# Designing a minibinder against SlmA

The target is nucleoid occlusion factor SlmA from Marinobacter nauticus: MTNQKPSRRESILQALVELLQSDPGARITTAGLAKTVGVTEAALYRHFPSKRKMFEALIEFAEEAVFSRCQVILQEQEDVRVRLQQLSHLVLVFAERNPGLCCVLTGDALMGEDESLRKRASQFFERLETQIRQALKEGEIRQGLRPRTTAARGADFVMVFVEGRIQRFVRSSFLRLPTSDFDEAWGLVSEAVWG

The starting binder: NLNIPGETTEEQYDFFFRNIPASIIYAFILLKEVIGLQDTGGDPEEIRAESKDALETYERLSPAQQIQFKKNLYGETLKRLKEVLAKAREDAAQ

Predicted starting complex, target first:
Amino acid sequence: MTNQKPSRRESILQALVELLQSDPGARITTAGLAKTVGVTEAALYRHFPSKRKMFEALIEFAEEAVFSRCQVILQEQEDVRVRLQQLSHLVLVFAERNPGLCCVLTGDALMGEDESLRKRASQFFERLETQIRQALKEGEIRQGLRPRTTAARGADFVMVFVEGRIQRFVRSSFLRLPTSDFDEAWGLVSEAVWG
Amino acid sequence: NLNIPGETTEEQYDFFFRNIPASIIYAFILLKEVIGLQDTGGDPEEIRAESKDALETYERLSPAQQIQFKKNLYGETLKRLKEVLAKAREDAAQ
């Protein structure tokens, strides 16, 4: 077994994650990343060929961390109203405890990056909306829980709540917590969806 | 109320979402890169080399960090990552 030291590539990625977490919402520059690692920008480019791919991998990690727990909720909670409450809460807790990754998902940390990267980040919320829409359809078919409107419009409304709470978090410089009074706020959302 | 058998909601949050350390994120990224190469029919020698790097990175994680890493994964992804690690260990023993 060779003695393991972090590669230069690993050190660069670790610096990227540390900058995102220590200064959420700040834009990451190659100059700033190079300074954090302790190398020149030229040395950085030899080992860090694509900042885009590192951001993509951070988005993939956030998706895995959240949606693996979503699968547990879907398997263990038969009541669709409880499922939606727990899915919504899970995403808000993730954002609250990971403000740097939250800003990657909202796109605020991706300003100045390739447009395809922001589209990739938006797929996180599109995937959540799809799961909510499918749960609303399942509740109607299997449990007689008919929403006041279509499943698609109900899912849209839930996503407005979730994304709105996240945006208020980011806009308040992370002071307005997304989970604030969640049970009461969810009660209002649930009334809007099902009555 | 996130229910995992045998754990409270607060314990679940502590394992899954506590300010996740960069070392866990990097181990995940390397393992996902291996899976991406496997799924797209990548060069077997590249897969072996990347798997070795992923294993070395994972094994630098503390035991507590390895637990946190696994708890942020579920189902097929966890199975696939364990298979990558097991194969890499087998290859390293050669």
């Amino acid at each position: 077994m060779t003695n393991q030291k972090p590669s230069r590539r690993e050190s660069i990625l670790q610096a990227l994650v540390e900058l995102l977490q220590s200064d959420p919402g700040a834009r990451i520059t190659t100059a700033g990343l190079a300074k954090t690692v302790g190398v020149t920008e030229a040395a950085l480019y030899r080992h860090f060929p694509s900042k885009r791919k590192m951001f993509e991998a951070l988005i993939e990690f956030a998706e895995e961390a959240v949606f693996s727990r979503c699968q547990v909720i879907l398997q263990e909670q038969e009541d669709v109203r409880v499922r939606l409450q727990q899915l919504s809460h899970l995403v808000l807790v993730f954002a609250e405890r990971n403000p740097g990754l939250c800003c990657v998902l909202t796109g605020d940390a991706l300003m100045g990056e390739d447009e395809s990267l922001r589209k990739r980040a938006s797929q996180f919320f599109e995937r959540l909306e799809t799961q909510i829409r499918q749960a609303l359809k399942e509740g109607e078919i299997r449990q007689g829980l008919r929403p006041r409107t279509t499943a698609a419009r109900g899912a849209d409304f839930v996503m407005v709540f979730v994304e709105g709470r996240i945006q208020r978090f980011v806009r308040s410089s992370f002071l307005r917590l997304p989970t604030s009074d969640f049970d009461e706020a969810w009660g209002l959302v649930s009334e809007a969806v099902w009555g | 109320n996130l229910n995992i058998p045998g754990e409270t909601t607060e314990e679940q949050y502590d394992f899954f979402f506590r300010n996740i350390p960069a070392s866990i994120i990097y181990a995940f990224i390397l393992l996902k890169e291996v899976i991406g190469l496997q799924d797209t029919g990548g060069d077997p020698e590249e897969i072996r080399a990347e798997s070795k790097d992923a294993l070395e990175t994972y094994e630098r994680l503390s035991p507590a960090q390895q637990i946190q890493f696994k708890k942020n994964l579920y189902g097929e992804t966890l199975k696939r990552l364990k298979e990558v690690l097991a194969k890499a260990r087998e290859d390293a023993a050669q």

Every structure and binding outcome here comes from computation rather than experiment.

## Helix 1 and the loop before helix 5

We look first at T9Y in the binder. Predicted call: it enhances binding. In helix 1, threonine makes no steady target contact, whereas tyrosine lies against target Q86 and H89 and hydrogen-bonds to H89. The longer side chain probably spans a gap that threonine cannot. This variant becomes the template, the best design so far, on which further edits are made.

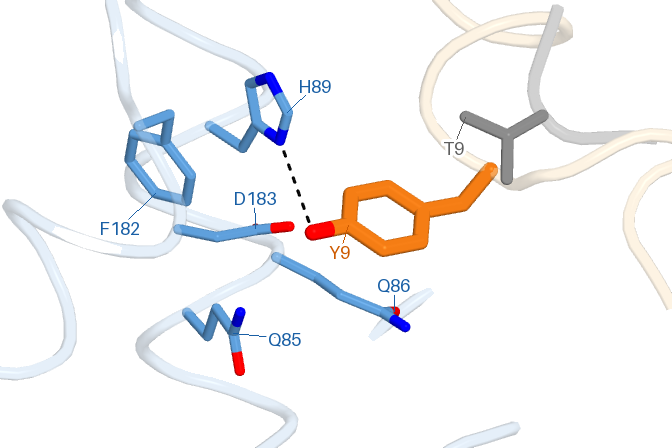
T9Y near target Q86 and H89, with the old side chain gray, the new one orange and target residues blue. Only one of the repeated predictions is pictured each time, with dashes for its possible hydrogen bonds; the text goes by what most predictions agree on, which may be fewer bonds.

The L73A variant, modelled with the target, is seemingly a far weaker binder. Both side chains at this loop position touch target E64, but alanine offers less surface, and binder Y9 loses contacts with target Q86 and H89. Leucine may help seat the whole binder. The template keeps it.

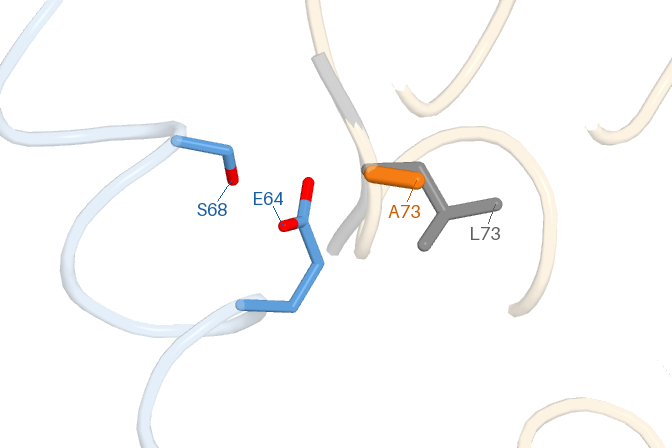
L73A beside target E64 and S68.

## Helices 2 and 5

The binder is changed by Y26L, F28Y and T77R. What follows for predicted binding is a large impairment. In helix 2, leucine gives up Y26's hydrogen bond to target S7 and its contact with target R9, while Y28 keeps target F61 but loses E60 and E64. In helix 5, arginine only grazes target E64, to which threonine hydrogen-bonds. Any of these losses could matter, and no edit is kept.

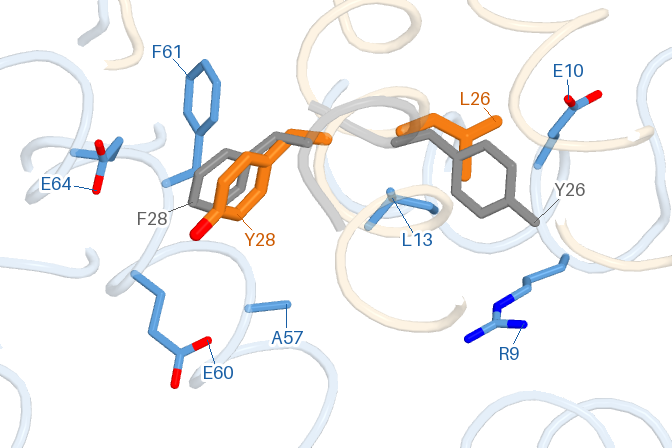
Y26L and F28Y with target R9, E10, L13, E60, F61 and E64.

Change: N1Y, S23Y and T77Y. Predicted effect on the binder's hold: looser. The terminal tyrosine finds no stable partner, and Y23 in helix 2 settles against target E10. Binder Y77 still touches target E64 but lacks threonine's hydrogen bond, a plausible cost that this variant does not isolate. The template stands.

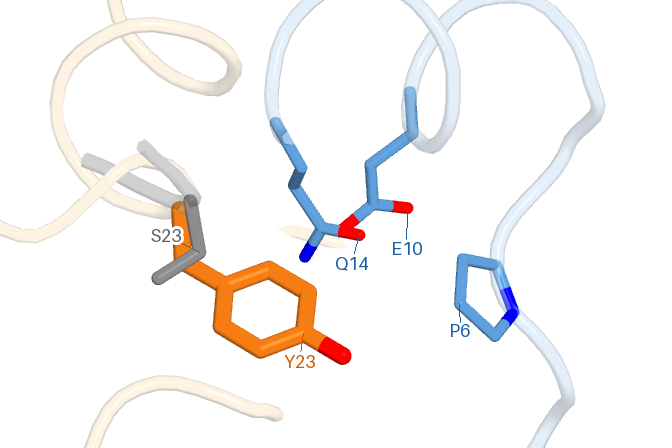
S23Y near target P6, E10 and Q14.

Next comes I25K. Predicted call: it greatly reduces binding. Isoleucine projects from helix 2 into a hydrophobic patch formed by target L13, L58 and F61. With lysine, the binder cannot be placed reliably, probably because burying a charge there is costly. I25 stays.

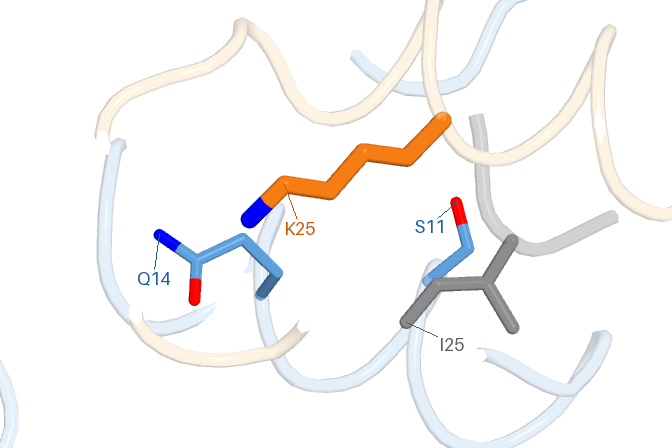
I25K with target S11 and Q14, the old binder overlaid on the new pose.

## Helices 1, 4 and 5

The variant with Y13I, N72T and T77H is seemingly a stronger binder in the modelled complex. In helix 1, I13 leaves target H89 but keeps L90 and V93, which suit an aliphatic side chain. In helix 4, T72 adds target F61 to asparagine's contact with target A65. Binder H77 preserves the hydrogen bond to target E64, unlike arginine or tyrosine. The credit cannot be divided, and all three edits enter the template.

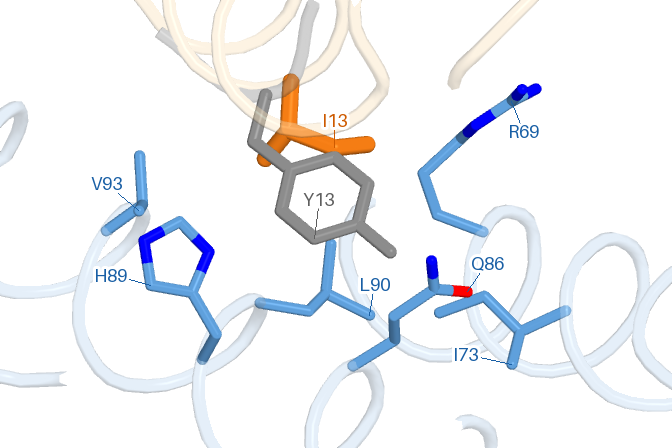
Y13I among target R69, H89, L90 and V93.

## Helix 2 and the flanking salt bridges

The binder is changed by D14E, Y26F and E33Q. The expected result is sharply impaired binding. In helix 1, E14 loses aspartate's salt bridge to target R97. In helix 2, F26 has no hydroxyl to bond with target S7, and Q33 trades a salt bridge with target R9 for a hydrogen bond. Weaker polar pairing is a likely explanation. The template is unchanged.

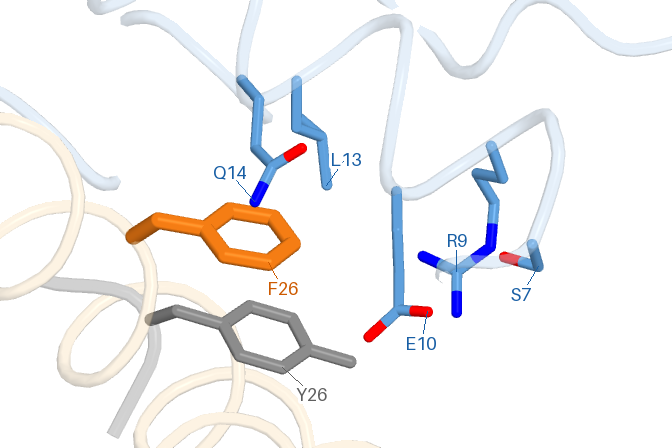
Y26F with target S7, R9, E10, L13 and Q14.

Change: D14E, F28Y and K71A. Effect on the computed hold: looser. This time E14 keeps the bridge to target R97. Binder Y28 again loses target E60, and A71 in helix 4 lacks the backbone hydrogen bond that K71 makes to target S68. Since alanine has the same backbone groups, that loss suggests a shift in seating. None of these edits is adopted here.

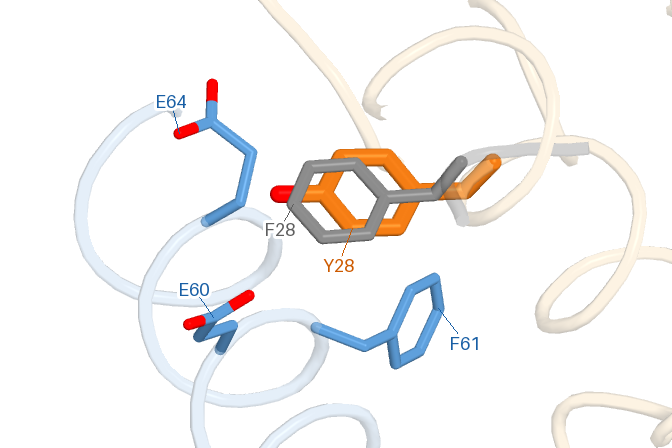
F28Y against target E60, F61 and E64.

Now consider I20V, Y26N and R60K. Predicted call: binding is about the same. V20, in the loop before helix 2, retains contact with target F61, and K60 in helix 3 preserves arginine's salt bridge to target E10. Binder N26 gives up the ring and the bond to target S7 but hydrogen-bonds to target R9 and E10. That may compensate in a way leucine and phenylalanine cannot. The template remains as it is.

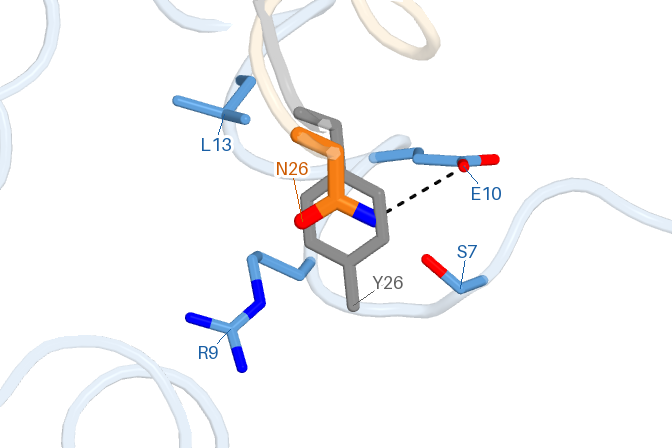
Y26N beside target S7, R9, E10 and L13.

## Around target R69 and F61

Modelled with the target, the variant carrying D14E, F16T and L78R appears to be a far stronger binder. In helix 1, E14 maintains the bridge to target R97, and T16 rests on target R69 as phenylalanine does. Neither leucine nor arginine at binder position 78, in helix 5, makes a lasting target contact. Elsewhere, binder Y9 regains its hydrogen bond to target H89, and the backbones of binder T72 and target A65 form another. The edited residues' own contacts do not explain so large a gain. All three edits join the template.

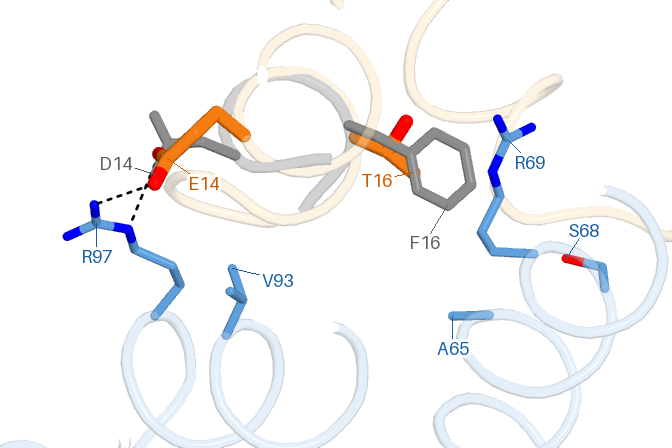
D14E and F16T with target A65, S68, R69, V93 and R97.

The binder is changed by Q12N, I25V and K71E. Predicted binding is impaired. N12 in helix 1 gains a hydrogen bond to target R69, and E71 turns lysine's like-charge encounter with that arginine into a salt bridge. The shorter V25, however, keeps target L13 and F61 while losing L58 and L101. Poorer hydrophobic filling may outweigh the polar gains. The edits are dropped.

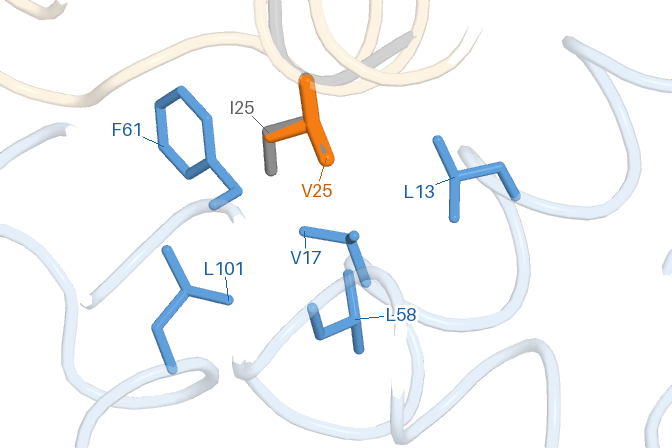
I25V among target L13, V17, L58, F61 and L101.

Change: Y26K, F28E and L73R. Expected effect on the binder's hold: far looser. No dependable bound arrangement emerges. Charges replace side chains that lie against the target, and E28 would face the acidic target E60 and E64, so lost packing and repulsion are both plausible. The template stands.

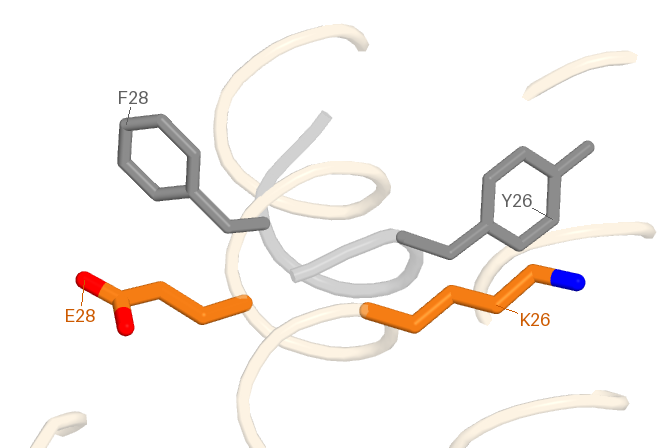
Y26K and F28E, with the old binder overlaid on the new pose and no target residue near enough to draw.

We turn to L2I, F28Y and K71A. Predicted call: binding is essentially unchanged. Binder position 2, in the opening loop, has no steady partner either way. A71 removes the positive charge near target R69 and bonds to that residue through its backbone. Here Y28 retains target E60, F61 and E64, so tyrosine may be tolerable when this packing survives. The edits are not carried forward.

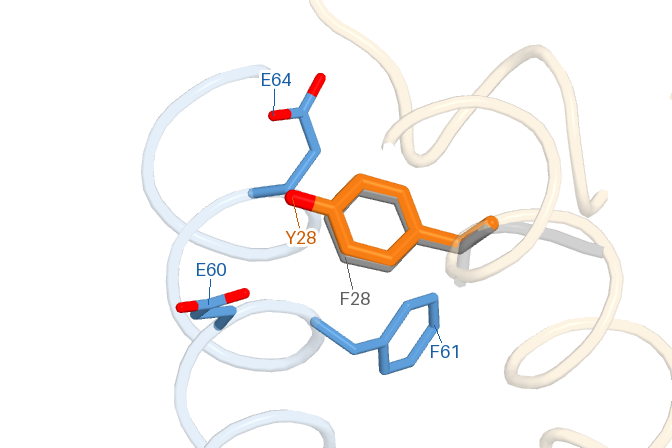
F28Y alongside target E60, F61 and E64.

## Helices 3 and 1

The A54L variant, modelled in the complex, is seemingly no different as a binder. Neither side chain at this helix 3 position engages the target steadily, so the extra bulk presumably has nothing there to grip. The template keeps alanine.

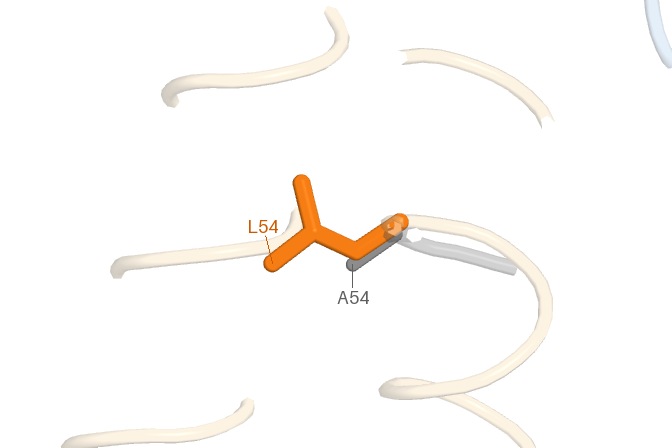
A54L, with no target residue close enough to show.

The binder is changed by Y9M, F15R and K71A. No net effect on binding is predicted. Methionine still lies against target I73 and Q86 but loses target H89 and tyrosine's hydrogen bonds. Binder position 15, also in helix 1, remains without a stable contact. A71 removes the like charge near target R69 and makes backbone hydrogen bonds to target S68 and R69. Gains and losses may cancel, and the template is retained.

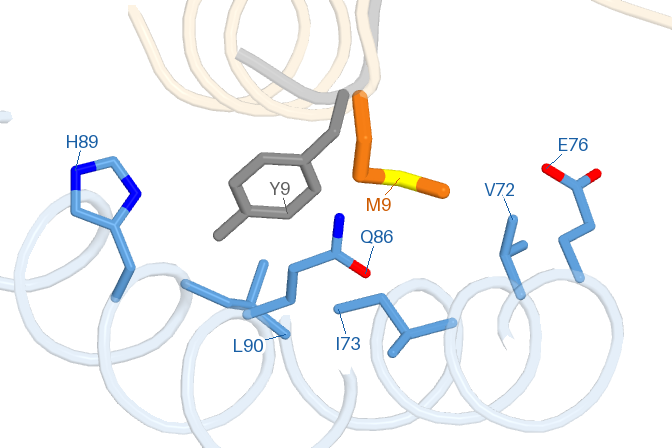
Y9M near target I73, Q86, H89 and L90.

## The whole interface

The best design carries T9Y, Y13I, D14E, F16T, N72T, T77H and L78R, and is predicted to bind far better than the start: NLNIPGETYEEQIEFTFRNIPASIIYAFILLKEVIGLQDTGGDPEEIRAESKDALETYERLSPAQQIQFKKTLYGEHRKRLKEVLAKAREDAAQ

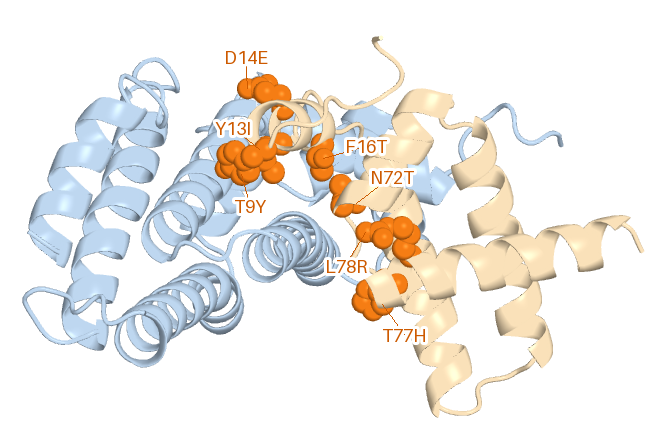
The final complex, with the target pale blue, the binder pale orange and side chains that differ from the start as orange spheres.

The predictions favor a well-filled hydrophobic center. Binder I25 reaches target L13, L58, F61 and L101, supported by binder I24, F28 and I29. On helix 1, nonpolar I13 and F17 cover target L90 and V93, while position 9 suits a side chain long enough to reach target I73 and Q86, such as tyrosine or perhaps methionine.

Around this center, the favored designs supply polar partners. Binder position 26 hydrogen-bonds near target S7 and R9, and H77 bonds to target E64 beside the bulky binder L73. Acidic binder residues 14 and 33 pair with target R97 and R9, and a basic residue at binder position 60 pairs with target E10. Much of this evidence comes from combined edits.

The clearest things to avoid, by these predictions, are lysine at binder position 25 and alanine at 73. Combined edits also argue against shortening I25, removing side-chain hydrogen bonding at 26 or 77, and charging positions 26, 28 and 73 together.